Tuning a nanobody against a bacterial DUF3010 protein

The target is a bacterial DUF3010 family protein: MIVCGMEMAASESRLVLLSGNKSDFHHLDVKPRKIKIADDENAEEVRAFRDSLFAFLRAKNVDMVAIKKRGKKGEYAGGPIGFKLEAIAQLYEECPVSLIAAQTITVNINRHAPEIPDTLLKYQYAAFQTAFTVLP

The starting nanobody, numbered sequentially like the target: QVQLQESGGGLVQAGGSLRLSCVASGRIPISSWMVWFRQAPGKERKFVAAIRLGRTTYAESVKGRFTISRDNAKNTVHLQMNSLKPEDTAVYYCHSLDDSTADQYWGKGTQVTVSS

In silico complex, binder last:
Amino acid sequence: MIVCGMEMAASESRLVLLSGNKSDFHHLDVKPRKIKIADDENAEEVRAFRDSLFAFLRAKNVDMVAIKKRGKKGEYAGGPIGFKLEAIAQLYEECPVSLIAAQTITVNINRHAPEIPDTLLKYQYAAFQTAFTVLP
Amino acid sequence: QVQLQESGGGLVQAGGSLRLSCVASGRIPISSWMVWFRQAPGKERKFVAAIRLGRTTYAESVKGRFTISRDNAKNTVHLQMNSLKPEDTAVYYCHSLDDSTADQYWGKGTQVTVSS
């Protein structure tokens, strides 16, 4: 079972692939580690982002996508581009796509305290934590 | 405590049909994902089909042949498998995920064997 964790930040989707379970997981260190949208107000660039993301998910045989949910209101509300990327990812029809609340991720990480793989870059840590949260 | 119990597996010839059932023995929120996975011998567990709030998702390899459905009143999920192929041979697992809490449950699996 391969889980793809995602964090939508700025103009990019940050990606981590995990296999296994919470007690015995493996980071699949694959490229790309992130996919950017060049111009979210250009329909061809929106399609290019979608096609790149969906091709990645298919090529890596992803069984489940978990996206760190962005706040819509309040002090920590997400930016508008991130919500566009989130919506595009939700259009993927070849496995479940779940939005996971930040508080749920935090509780899960505190409970299990997983070792962060040394193959991860720091900007991937939130995507890692999100993928770990939905691992068996 | 929630337990998931699969049934309906067995031996069938290629081109045949089977209907799997998964019964939950406790509360599963109606907004939870209900998912079928399968594991072929020597392979990793792979996604097959999922349902959440009436929306269905299928792996490309089973689209048009398999149908997932959910009966909330009976706390049951079904997988109707038509036009079965030898490559569908696997243990089929029922799974639930509540993405608001990350609560997860797995069944013990049911064997499906498709002979040529």

All structures and outcomes here are computed predictions, and none has been checked in the lab.

The first mutant, M34L in the binder's CDR1, ranks level with the starting design, which remains the current lead. Neither methionine nor leucine keeps a lasting contact with the target, so the interface probably has little stake in this swap.

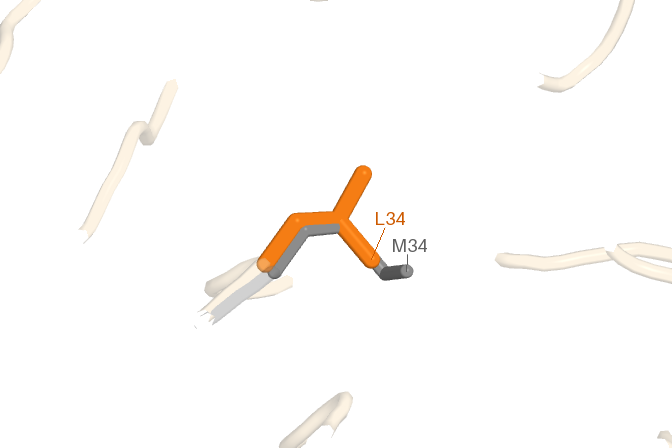
M34L, with no target residue close enough to draw; close-ups show old side chains in gray, new ones in orange and target residues in blue. These views use one predicted model apiece and draw its polar contacts as dashes; the text counts only contacts that most of the models share.

Y58G in CDR2 with T101K in CDR3 ranks worse and is dropped. Before and after, binder position 58 only grazes the target's Glu93 and Glu94, and position 101 its Thr104. The binder's Gln104 even gains packing against target Val134, so the contacts leave the decline unexplained.

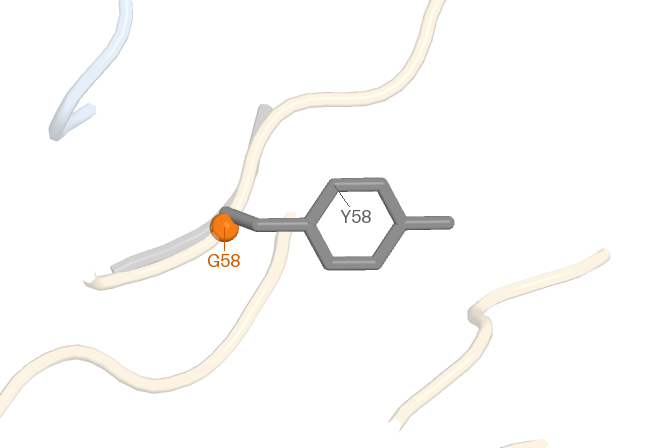
Y58G, with no target residue near enough to show.

D99T, in CDR3, is predicted to stabilize the complex and becomes the current lead. The aspartate rested against the target's Ser98, and threonine keeps that contact while also reaching target Ile100. Its methyl group plausibly suits that nonpolar neighbor better than a short, charged side chain does.

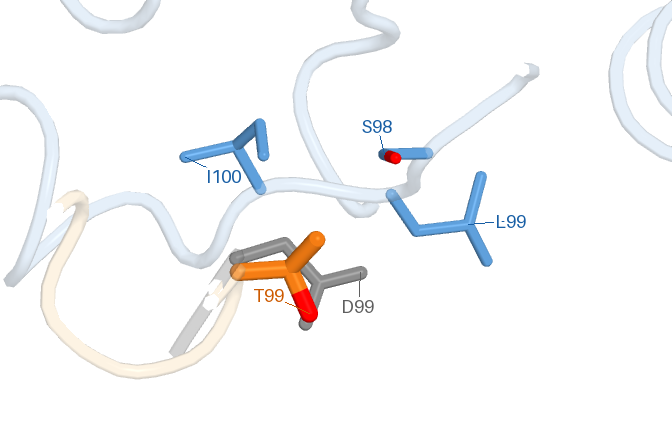
D99T beside target Ser98, Leu99 and Ile100.

The CDR3 pair L97Q and Q104D scores below the current lead. Leu97 sat against the target's Met64 and Val134, whereas glutamine leaves Met64 and hydrogen-bonds to the Val134 backbone. The binder's Gln104 bonded to the backbone of target Val134 and Leu135, but aspartate just leans on target Pro136. Binder Ala102 gains target Thr133, while binder Thr99 loses Ser98. Lost hydrophobic packing and lost hydrogen bonds could both contribute.

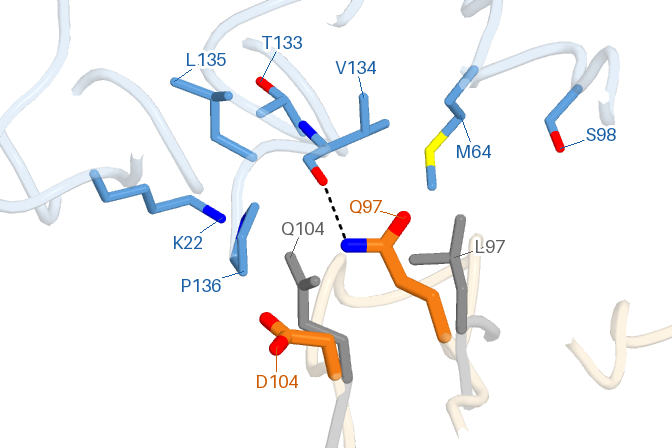
L97Q and Q104D with target Met64, Val134, Leu135 and Pro136.

On its own, L97W ranks worse too. Tryptophan keeps the target's Met64 and Val134 and adds Ser98, while the binder's Phe37 picks up Met64. The extra contact brings no reward, perhaps because the double ring is too bulky to settle comfortably.

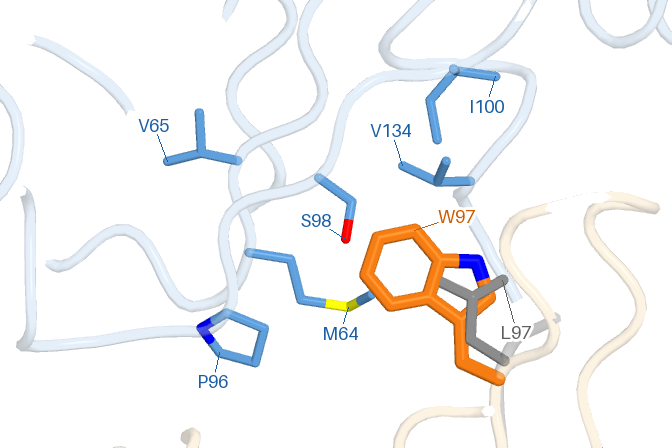
L97W among target Met64, Ser98, Ile100 and Val134.

Combining T57F in CDR2 with T99W is predicted to destabilize the complex severely. Thr57 lay along the target's Glu93, Glu94 and Cys95, and phenylalanine retains only Glu93. Tryptophan trades target Ser98 and Ile100 for Leu99, and the binder's Leu97 loses Met64. Either large ring may be a poor fit where a compact threonine stood.

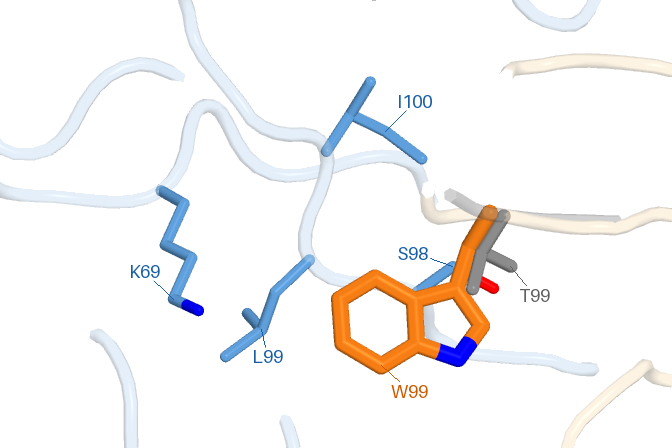
T99W near target Ser98, Leu99 and Ile100.

L97F with S100V, both in CDR3, ranks better, and this mutant takes over as the current lead. Phenylalanine stays on the target's Val134 and exchanges Met64 for Ile100. Valine preserves the hydrogen bond from the binder's backbone to target Thr104. A single aromatic ring may fill this hydrophobic patch well without tryptophan's bulk, though the gain cannot be assigned to either mutation alone.

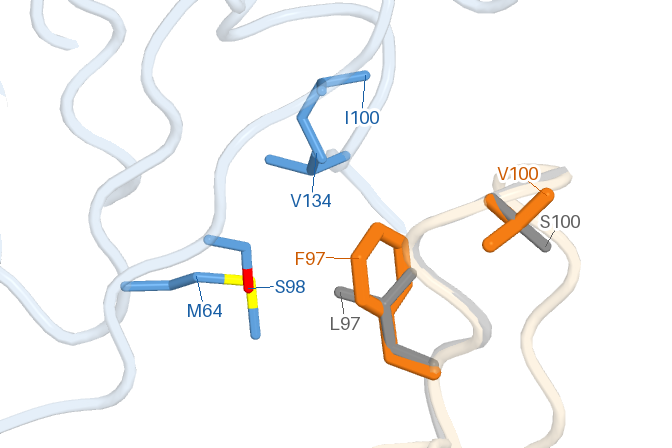
L97F and S100V with target Met64, Ser98, Ile100 and Val134.

With A50M in CDR2, the design scores below the current lead. Methionine presses against the target's Pro96, which alanine only brushed. But the binder's Trp33 swaps its hydrogen bond to target Ser98 for packing against Met64, Val97 and Ser98, and binder Thr57 loses Glu93 and Glu94. The longer side chain seems to displace useful neighbors.

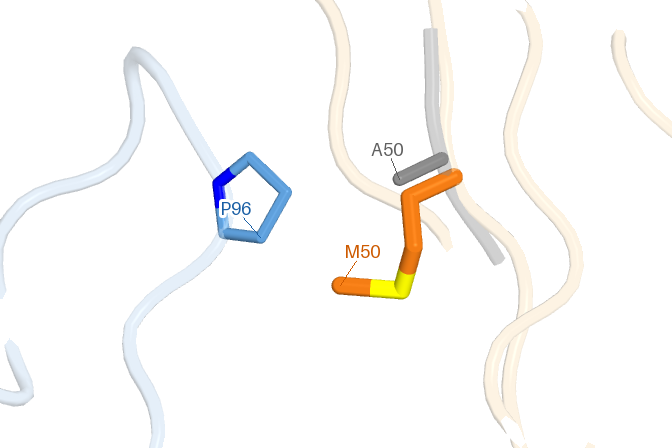
A50M next to target Pro96.

Q104K ranks far worse. The binder's glutamine hydrogen-bonded to the backbone of target Leu135. Lysine bonds to the Thr133 backbone instead and lies along Val134, Leu135 and Pro136, but it brings a positive charge close to the target's Lys22. Repulsion and the lost Leu135 bond are likely costs.

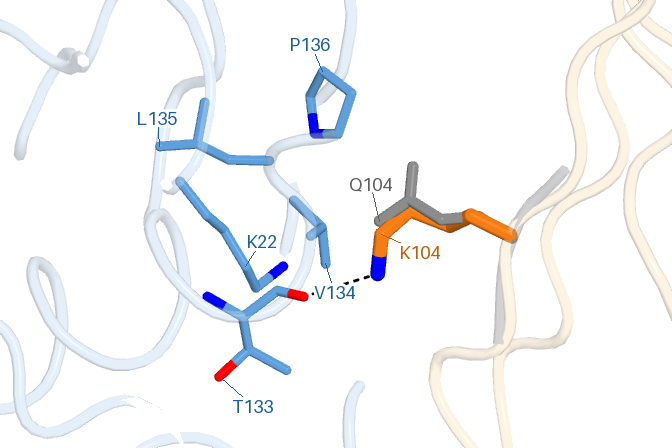
Q104K with target Lys22, Thr133, Val134, Leu135 and Pro136.

The CDR3 mutation A102R scores far below the current lead. Alanine made only glancing contact with the target's Thr104 and Thr133. With arginine, the prediction gives no reliable binding arrangement, so its contacts cannot be read. There may simply be no room for a long, charged side chain.

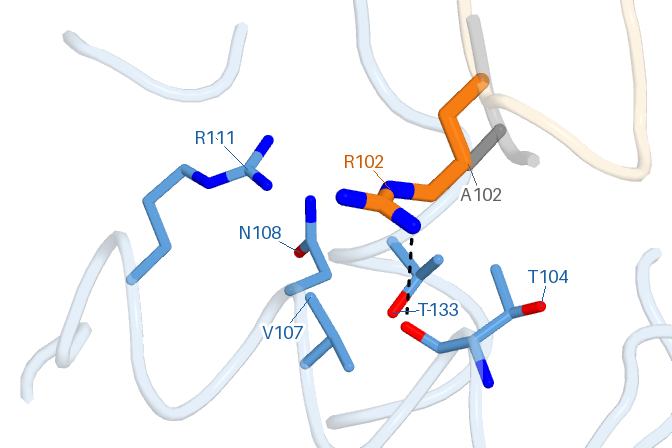
A102R near target Thr104, Asn108, Arg111 and Thr133.

Pairing F97P with T101K is predicted to destabilize the complex greatly. Proline abandons the target's Ile100 and Val134 for Met64, while binder position 101 still only skims target Thr104. The changes spread: the binder's Trp33 bonds to the backbone of target Val97 instead of Ser98, and binder Phe47 and Thr57 lose Glu94 and Cys95, respectively. Proline may both underfill the patch and bend CDR3, although the lysine could share the blame.

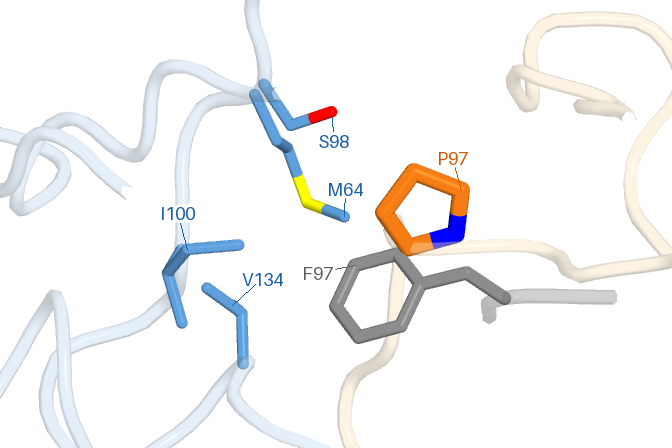
F97P with target Met64, Ser98, Ile100 and Val134.

The CDR2 double mutant A50Q and T57A also ranks far worse. Glutamine moves onto the target's Pro96, and alanine gives up threonine's hold on Glu93, Glu94 and Cys95. The binder's Trp33 loses both Pro96 and its Ser98 hydrogen bond, and binder Glu60 comes near the like-charged target Glu93. This suggests crowding at position 50, too little reach at 57, or both.

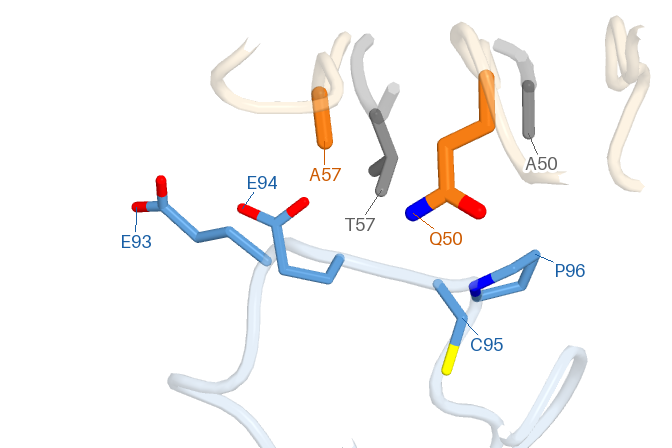
A50Q and T57A along target Glu93, Glu94, Cys95 and Pro96.

Y58L together with T101G scores far below the current lead. Both binder positions stay at the fringe, 58 by the target's Glu93 and Glu94 and 101 by its Thr104. Binder Thr99 loses target Ser98, but that hardly explains so large a drop. An effect on the binder's own loop shapes is possible.

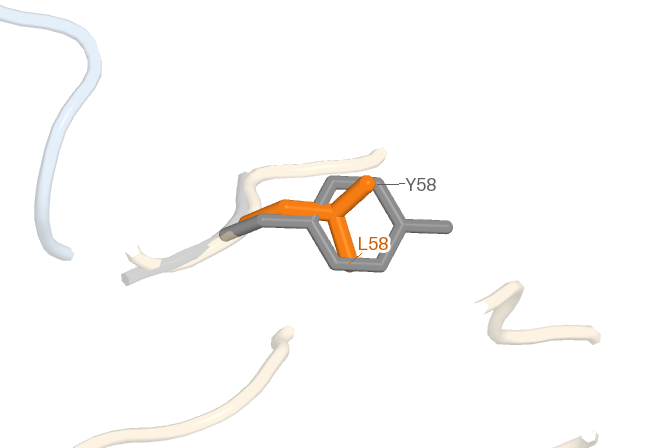
Y58L, with no target residue within drawing range.

T57N with T99E is predicted to stabilize the complex, and the pair is carried forward in the current lead. Asparagine gives up threonine's packing against target Glu94 but hydrogen-bonds to the backbone of Glu93 and Cys95, a good use of an amide beside a loop. Glutamate keeps the contact with target Ser98 and adds a hydrogen bond to it. Either set of new bonds could account for the gain.

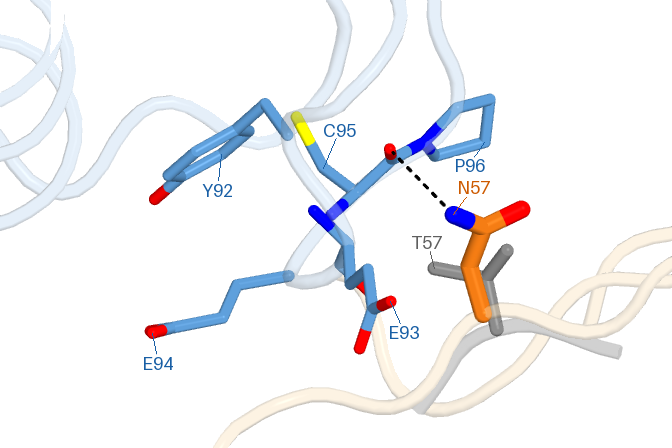
T57N beside the target loop from Tyr92 to Pro96.

V100I scores on a par with the current lead and is not kept. The binder's hydrogen bond to target Thr104 survives. Since it comes from the backbone, a slightly longer side chain would be expected to matter little.

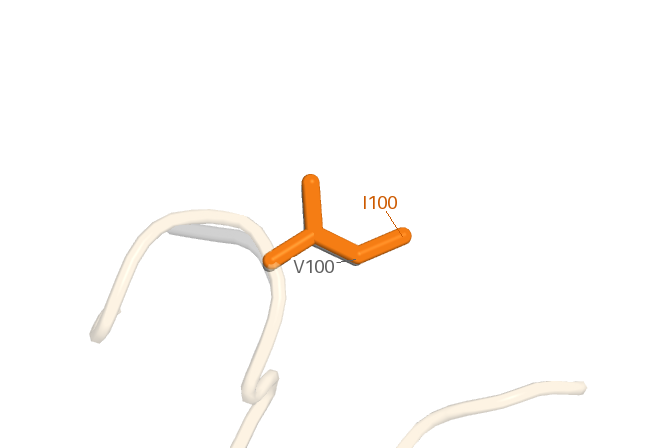
V100I, with no target residue close enough to appear.

R55D, in CDR2, leaves the ranking essentially unchanged and is set aside. Neither residue holds a steady contact with the target, which is probably why even a charge reversal is tolerated.

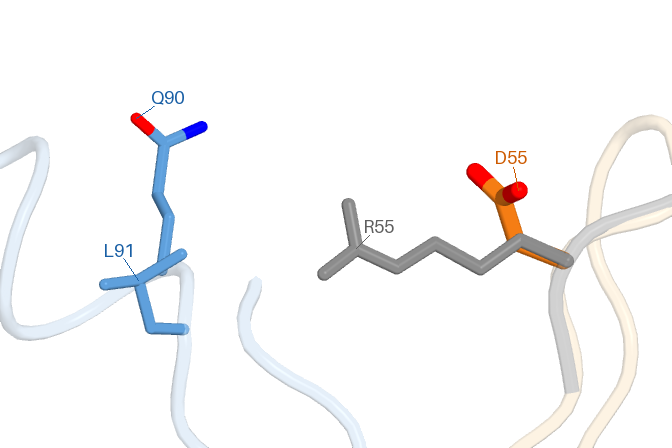
R55D with target Gln90 and Leu91.

E99D with V100W ranks worse, so the current lead stands. Aspartate loses glutamate's hydrogen bond and packing with target Ser98, while tryptophan keeps the backbone bond to target Thr104. Aspartate also lost to threonine earlier, which suggests that the trouble is short reach combined with charge, rather than charge alone. The tryptophan's share is unknown.

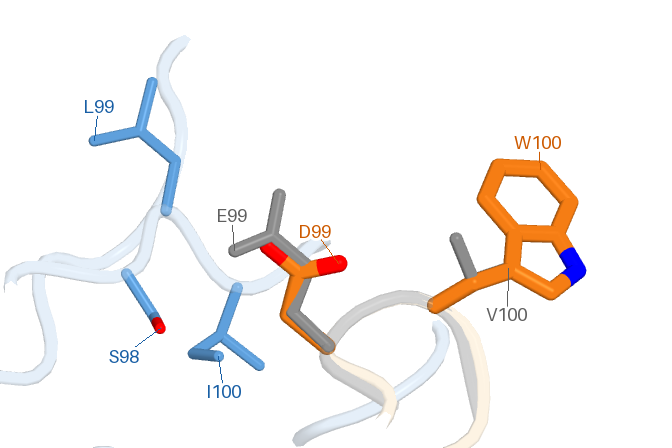
E99D and V100W near target Ser98, Leu99 and Ile100.

The best design overall carries T57N, L97F, S100V and Glu99, reached through D99T and then T99E. It ranks far better than the start, with a confidently predicted interface.

Its sequence is: QVQLQESGGGLVQAGGSLRLSCVASGRIPISSWMVWFRQAPGKERKFVAAIRLGRTNYAESVKGRFTISRDNAKNTVHLQMNSLKPEDTAVYYCHSFDEVTADQYWGKGTQVTVSS

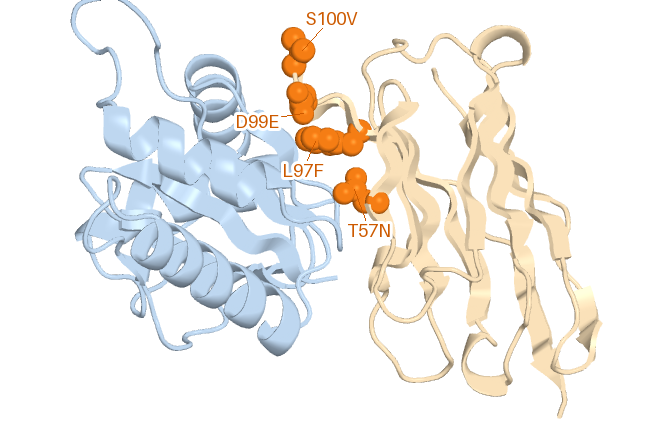
The final complex, with the target in pale blue, the binder in pale orange and side chains that differ from the start as orange spheres.

The predictions favor a binder that follows the target from Glu93 to Ile100, pairing polar groups with its backbone and Ser98 and covering its nonpolar patches. On the binder, that means asparagine at 57 for the Glu93 and Cys95 backbone, Trp33 for Pro96 and Ser98, and glutamate at 99 for Ser98. Phenylalanine at 97 covers target Ile100 and Val134, a neutral glutamine at 104 bonds to the Leu135 backbone, and valine or isoleucine serves at 100, whose backbone meets target Thr104. The preferences for Asn57, Phe97, Glu99 and valine over serine at 100 rest on paired mutations.

The binder's framework contributes too, though these positions were never varied. Phe37, Arg45 and Trp106 gather around the target's Met1, Phe47 spans its Asp63 and Glu94 to Pro96, and binder Lys46 and Lys63 form salt bridges with target Asp63 and Glu93, respectively.

The predictions also favor keeping alanine at binder positions 50 and 102, and avoiding tryptophan at 97, aspartate at 99 and a positive charge near the target's Lys22. Binder Tyr58, whose backbone bonds to target Glu93 in the final model, and Thr101 look safest left alone, since every mutant that changed either ranks worse, albeit always alongside another mutation.